Mutating a minibinder against rubrerythrin

The target is rubrerythrin from Halanaerobiales, possibly a single domain of it.

Target sequence: MFTSRLKGIEALEMAKNIEKDGFEFYQEQADRVDDDLKKLFLKLANDEKDHYKRFEELKHDHKKKTGEEDDYVYEPEVSAYLRVLVESTIFPEKAIKSFNNLDSILNFAIQAEKDSILFYQELLKYNKGRTAEVLTRLIKEEKTHLLDLTKYKADLK

Starting binder: NALTPDELNENVRLLTAALRVVFDQNLDFFRALEEAGPRLIDRFIELVKEILRSPRLKTQADFERALDRAIPEVRREIAEQRAAEARRRN

Structure prediction before any mutation:
């Protein structure tokens, strides 16, 4: 029996879950950082919430368009690669049990933004149309997040 | 000992880069992995997660070599699964 390949709707679900995890991280850590970083984290949490909503809309539109047709599927090797990438690097089982200081929280946030950008860039290579347009916009927004975080880190020194 | 958050973040960065290289060099393996199904995909992910947590791997090349060593193990398991399935068809 054929195994399921990663479908377009499943890739959108992965992206949506990345945004949900980002929202939860920024919201949770906002109370553990100084006032200036708290303001930044709450802004980033709101942006992640908007991104989540955007992926929900894409997923809804995708489901509506393909309700009578086969879903878009990635090539087998790409499907496996994307599953391995997401499962191994973006959600590493939260191996970090607790953050002990501001620098650790900030460094984790910076890496999480880089990982999100990487994943969306890989998705972009295999998508067209509205999905590609949304991914392009979100990559730009995530790069702004990364810039804001790295600028804050630089100003601490 | 256990990795610090900074060490884990560096390992994620290096592993991510290594996965891209290994993928580009092993398209047949990743195709076979997908065709083998969720159990074998999860098996490879388990090995990759063990590599991620290594305190001894320092460079992207170290991670690439570790991934390259994991591939033959999973290829053998894929072949065993295929052989078992072929026997059931007969």
């Amino acid at each position: 029996m054929f195994t399921s390949r990663l479908k377009g709707i499943e890739a959108l679900e992965m992206a949506k879950n990345i945004e949900k995890d980002g929202f939860e991280f920024y919201q949770e850590q906002a109370d553990r950082v100084d006032d200036d970083l708290k303001k930044l984290f709450l802004k980033l949490a709101n942006d992640e919430k908007d991104h989540y909503k955007r992926f929900e809309e894409l997923k809804h539109d995708h489901k509506k368009k393909t309700g009578e047709e086969d879903d878009y599927v990635y090539e087998p090797e790409v499907s496996a690669y994307l599953r391995v990438l997401v499962e191994s690097t973006i959600f590493p089982e939260k191996a970090i049990k607790s953050f002990n200081n501001l620098d650790s929280i900030l460094n984790f946030a910076i890496q999480a933004e880089k990982d999100s950008i990487l994943f969306y860039q890989e998705l972009l290579k295999y998508n067209k149309g509205r999905t590609a347009e949304v991914l392009t916009r979100l990559i730009k927004e995530e790069k702004t997040h990364l810039l804001d975080l790295t600028k804050y880190k630089a100003d601490l020194k | 000992n256990a990795l610090t958050p900074d060490e884990l973040n560096e390992n994620v960065r290096l592993l991510t880069a290594a996965l891209r290289v290994v993928f580009d060099q092993n398209l047949d393996f990743f195709r076979a992995l997908e065709e083998a199904g969720p159990r074998l995909i999860d098996r490879f992910i388990e090995l990759v997660k063990e590599i991620l947590r290594s305190p001894r791997l320092k460079t992207q090349a170290d991670f690439e070599r570790a991934l390259d060593r994991a591939i033959p193990e999973v290829r053998r398991e894929i072949a065993e699964q295929r052989a078992a399935e072929a026997r059931r068809r007969n």

All structures and binding effects here are computed rather than measured, so they may be mistaken.

The first step is R20A, in the binder's first helix. R20 forms a salt bridge with the target's E122, but also sits near the like charge of its K125. Predicted affinity is essentially unchanged. The alanine only grazes the target's Y81, and several contacts shift elsewhere. Losing an attraction and a repulsion together may roughly cancel out. The starting design stays as the parent, meaning the best design so far, on which the next step builds.

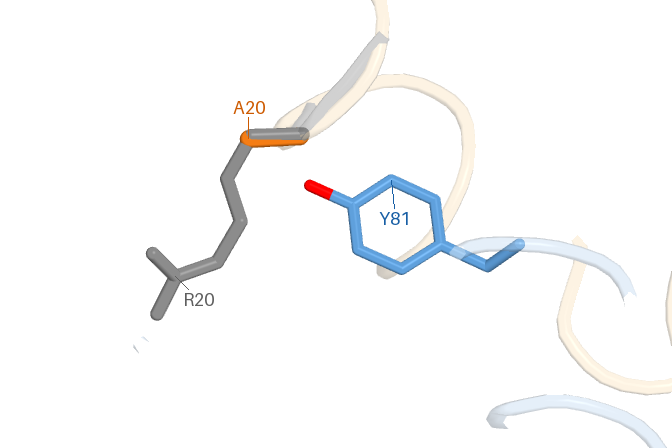
R20A near target Y81, with the old binder overlaid on the new pose; close-ups show the old side chain in gray, the new one in orange and target residues in blue. Throughout, dashed lines are the polar contacts of just the one model drawn; the text goes by what most predictions agree on, which may be fewer bonds.

Next is A36V, at a position in the second helix that has no steady contact with the target. The mutation is predicted to be very harmful, and the binder can no longer be placed with confidence. Lost side-chain contacts cannot explain this. Valine is bulkier and less suited to a helix than alanine, so it may disturb the binder's own fold.

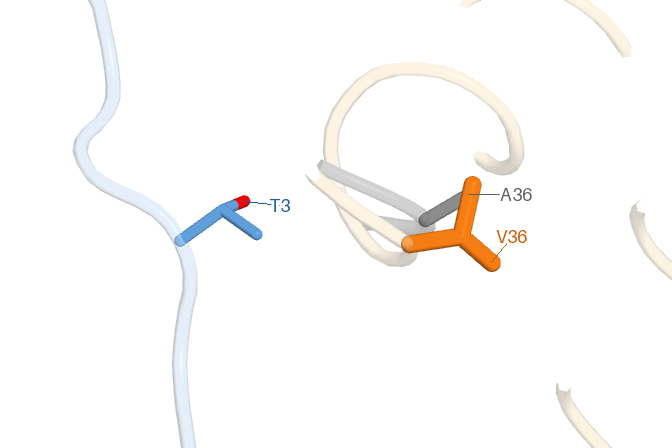
A36V with target T3, the variant overlaid on the parent's pose.

N9T changes a first-helix asparagine that rests against the target's Q111. Predicted affinity increases. The threonine keeps that contact and adds the target's N107, while the binder's D6 gains a hydrogen bond to target S104. A compact side chain with both a methyl and a hydroxyl may fit this polar patch more snugly. N9T joins the parent.

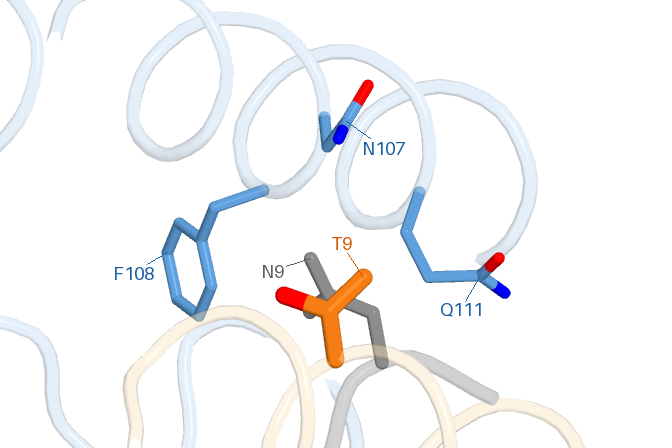
N9T with target N107, F108 and Q111.

F23Y adds a hydroxyl to a first-helix ring that packs against the target's E77, V78 and Y81. The variant is superior by the score and becomes the parent. The tyrosine stays on E77 and Y81 but gives up V78, and no new hydrogen bond appears, so the contacts do not explain the gain. Possibly a ring with a polar tip suits a site bordered by a glutamate.

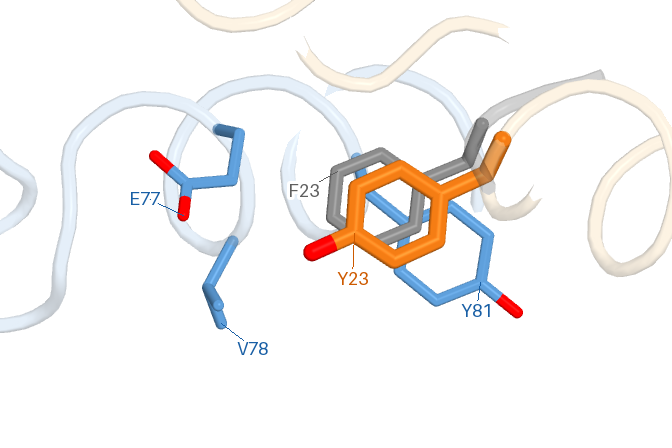
F23Y with target E77, V78 and Y81.

In the second helix, F30V replaces a phenylalanine lying across the target's E77, A80 and Y81. Predicted affinity decreases sharply, and no reliable binding arrangement emerges. The small alanine on the target helix probably leaves room that a broad ring can fill and a valine cannot. F30 stays.

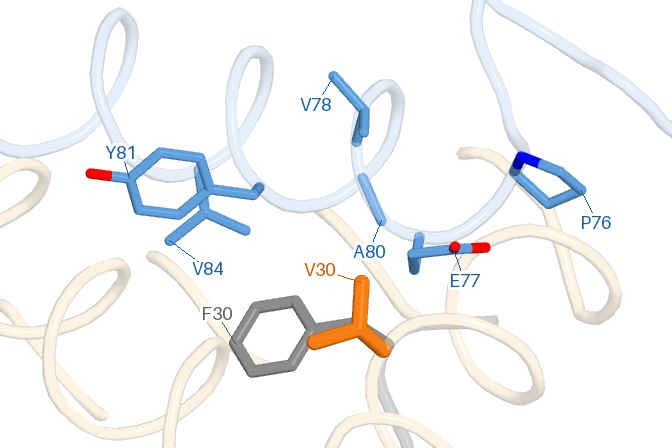
F30V overlaid on the parent's pose, with target residues including E77, A80 and Y81.

E34D shortens a second-helix side chain by one carbon. The glutamate hydrogen-bonds to the target's S4, S79 and R5 backbone, packs against its P76, and forms a salt bridge with its R83. The result is far inferior by the score, with no trustworthy model of the complex. Aspartate keeps the charge, but in this parent it may lack the reach to serve the same partners. The parent keeps E34.

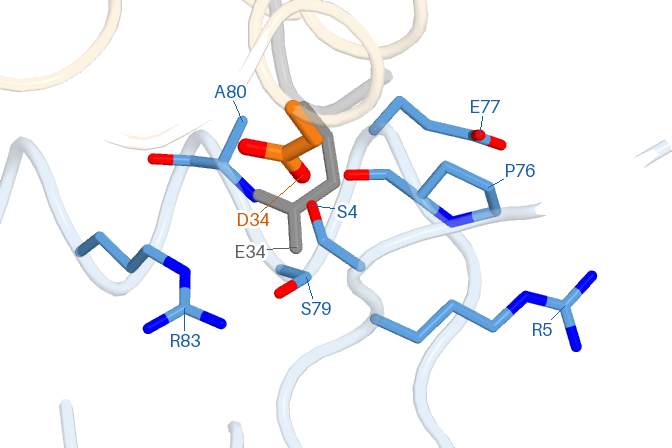
E34D overlaid on the parent's pose, with target residues including S4, R5, S79 and R83.

The next step combines V12R+R20A+E34D+I41L. In the first helix, V12 packs against the target's T89, P92 and Q111, and R20 now has only its unfavorable proximity to target K125. E34 holds the polar network just described, and I41, in the third helix, leans on target R83. Together the mutations are predicted to be helpful, and all four are carried forward.

R12 forms a salt bridge with the target's D115, hydrogen-bonds to the backbone of its T89 and I90, and packs against its I90, Q111 and A112. A20 removes the like-charge pairing, and L41 stays on R83. D34 gives up the R83 salt bridge but engages the target's N-terminal loop closely, hydrogen-bonding to T3, S4 and the R5 backbone, as well as to S79 on the nearby helix. The arginine's new anchor is a tempting explanation, but the gain cannot be assigned to any one mutation. Notice that E34D, very damaging alone, is accommodated in this company: a substitution's effect depends on its background.

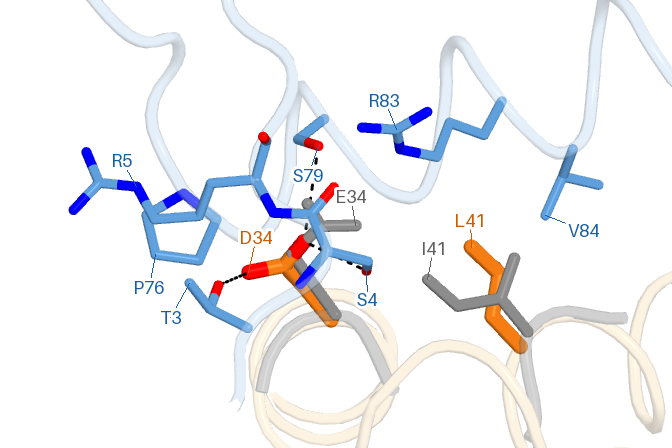
E34D and I41L with target residues including T3, S4, R5, S79 and R83.

A20L puts a larger hydrophobic side chain where the alanine just brushes the target's Y81. It is predicted to be harmless, though no help either. The leucine makes the same marginal contact, suggesting there is little here for extra bulk to pack against. A20 stays.

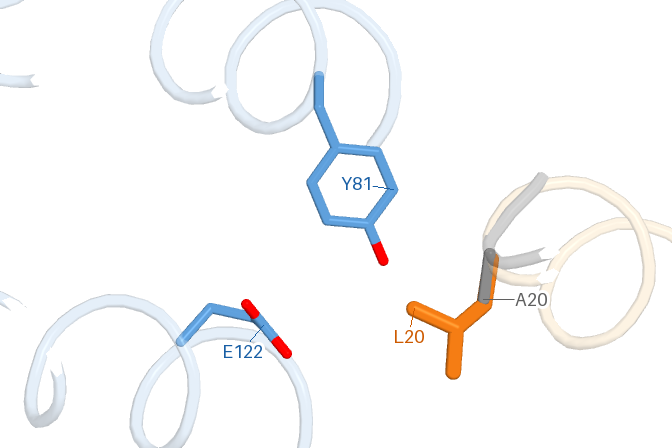
A20L with target Y81 and E122.

D34K reverses the charge of the residue bonded to the target's T3, S4, R5 and S79. Predicted affinity decreases greatly. The lysine finds a salt bridge with the target's E10 and still bonds to S79, but the N-terminal loop contacts disappear, and the binder's D6, T9 and R12 each lose some packing. A carboxylate accepts hydrogen bonds from hydroxyls and backbone amides, which lysine's charged amine cannot do, and the new salt bridge seems a poor exchange.

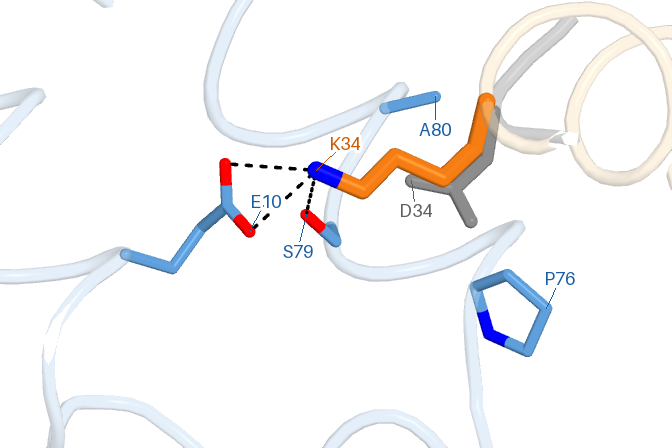
D34K with target E10, P76, S79 and A80, the old binder overlaid on the new pose.

In the third helix, F44Q swaps out a phenylalanine that packs on the target's V84. This is predicted to be severely harmful, leaving the binder's position on the target uncertain. Glutamine is a poor partner for a valine's nonpolar surface, and the ring may also help hold the binder's helices together. F44 is retained.

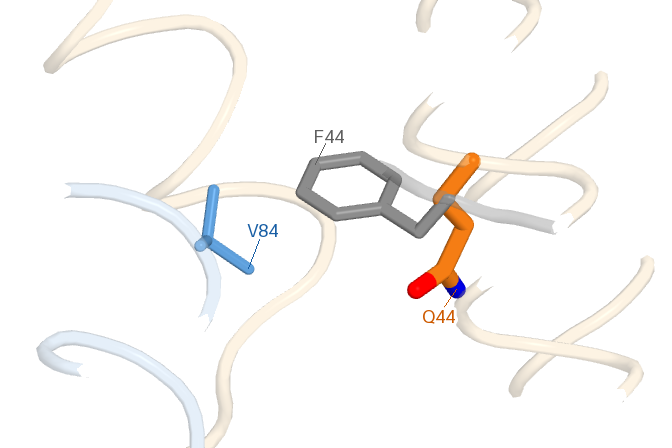
F44Q with target V84, the variant overlaid on the parent's pose.

R13S+Y23L+L27F+R31A spans the first two helices. R13 packs against the target's Q111, Y23 lies on its E77 and Y81, L27 skims its E77, and R31 packs on its P76 while forming a salt bridge with E77. By the score, the combination is much inferior to the parent and is dropped. S13 hardly reaches Q111 and L23 keeps only Y81. F27 and A31 both touch E77, but the salt bridge is gone. The binder's R12 also loses its packing on target I90. Nonpolar contact may be a weak substitute for charge pairing at a glutamate, although the blame cannot be divided among these mutations.

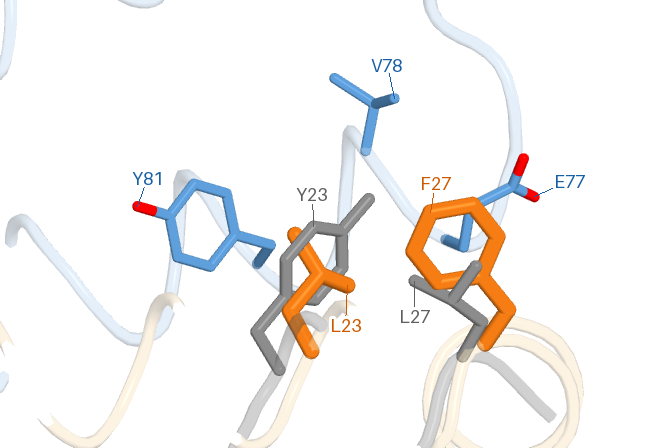
Y23L and L27F with target E77, V78 and Y81.

Back in the first helix, T16K replaces a threonine that only lightly touches the target's L85, T89, D115 and L118. A large decrease in predicted affinity follows. Locally the lysine looks attractive, packing on L85 and T89 and forming a salt bridge with D115. However, the binder's R12 loses its packing on target I90, and D34 loses part of its hold on the N-terminal loop. R12 already pairs with D115, so another long cation one helical turn away may crowd it and shift the binder.

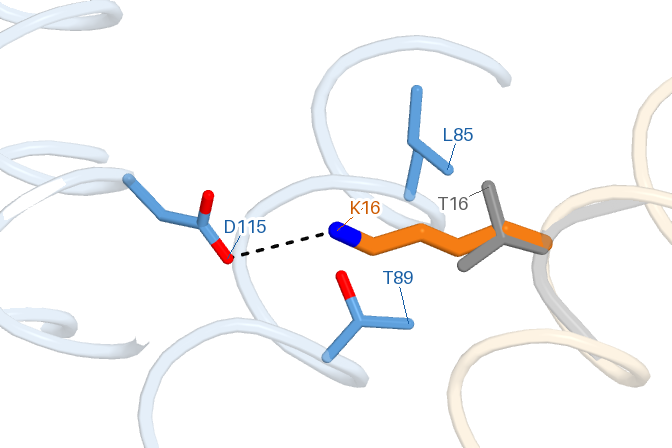
T16K with target L85, T89 and D115, the old binder overlaid on the new pose.

L27R introduces a positive charge at a second-helix position that makes glancing contact with the target's E77. Predicted affinity holds about level. The arginine also barely reaches E77 and forms no salt bridge, so this position appears peripheral. The parent keeps its leucine.

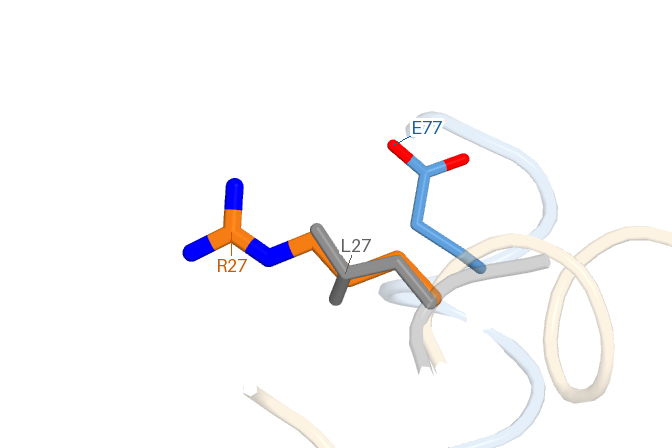
L27R with target E77.

F30I puts isoleucine in place of the ring covering the target's E77, A80 and Y81. The prediction is that it is strongly harmful. The isoleucine touches only E77, and the binder's R12 and L15 lose their packing on target I90 and T89, respectively. Taken with the valine result, this suggests that hydrophobicity alone is insufficient: neither branched side chain has the ring's reach and flat face.

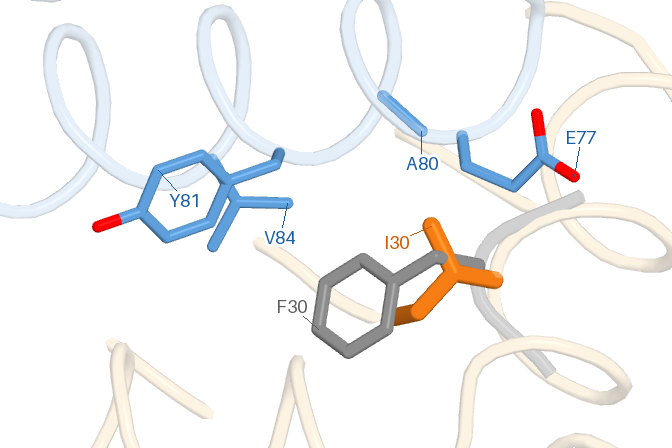
F30I with target E77, A80, Y81 and V84.

T16R returns to the threonine sitting loosely by the target's L85, T89, D115 and L118. The variant is inferior by the score, though less so than the lysine version. The arginine packs on L85 and forms a salt bridge with D115, and again the binder's R12 loses its packing on target I90. Competition with R12 would fit both results. T16 stays.

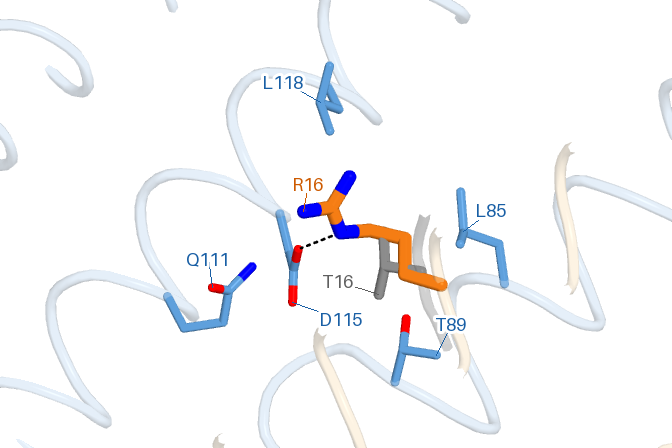
T16R with target L85, T89, Q111, D115 and L118.

L52M changes a third-helix leucine that has only slight contact with the target's S88 and P92. It comes out as harmless in the prediction, with no clear benefit. The flexible methionine packs on P92, while the binder's D34 loses a backbone hydrogen bond to target S4. These small changes may offset each other, and L52 is kept.

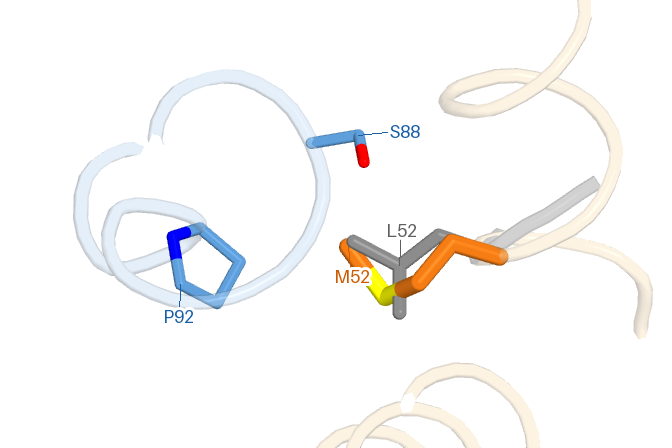
L52M with target S88 and P92.

R31Y replaces the second-helix arginine that packs on the target's P76 and pairs with its E77. Predicted affinity decreases steeply, and the model cannot settle on a convincing complex. Tyrosine could in principle stack on a proline, but it cannot supply the positive charge for E77. That loss is a plausible cause, consistent with the poor showing of the combination containing R31A.

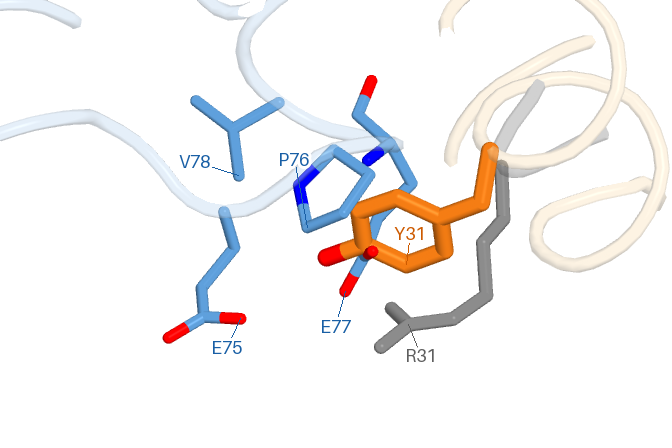
R31Y overlaid on the parent's pose, with target E75, P76, E77 and V78.

The best design overall is therefore N9T+V12R+R20A+F23Y+E34D+I41L. It is far superior to the start by the score, and its interface is predicted with confidence.

Final binder: NALTPDELTENRRLLTAALAVVYDQNLDFFRALDEAGPRLLDRFIELVKEILRSPRLKTQADFERALDRAIPEVRREIAEQRAAEARRRN

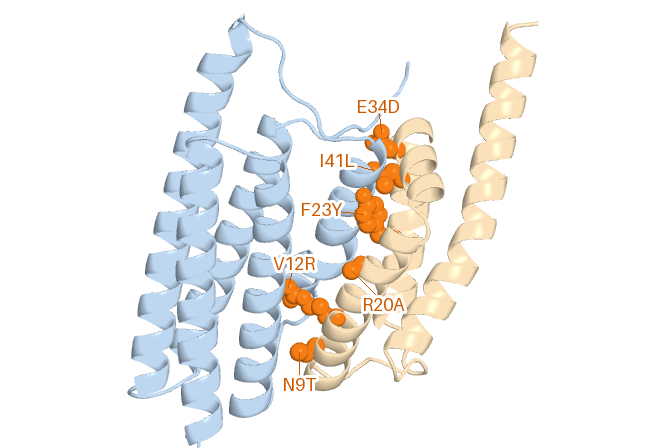
The final complex, with the target in pale blue, the binder in pale orange and side chains that differ from the start as orange spheres.

For this target, the predictions favor aromatic and hydrophobic cover along its helix from P76 to T89. Binder position 30 needs a broad ring over target A80 and Y81, position 23 does better with tyrosine than phenylalanine, and position 44 prefers phenylalanine to glutamine against target V84. The binder's L15, L19, I45 and V48 complete this surface, though they were never varied.

Around that surface, the predictions favor well-placed polar anchors: arginine at binder position 31 for target E77, an acid at 34 for the N-terminal loop and S79, and threonine at 9 against target N107 and Q111. The best design also has arginine at 12, reaching target D115 and the T89 and I90 backbone, although its benefit was only seen in combination. Whether aspartate can replace glutamate at 34 depends on the other mutations present.

Binder positions 20, 27 and 52 tolerate the substitutions tried but gain nothing from them. The predictions argue against smaller branched residues at 30, lysine at 34, tyrosine at 31, valine at 36, and a long cation at 16 beside R12. A new salt bridge is no guarantee of better predicted binding when established contacts are lost along with it.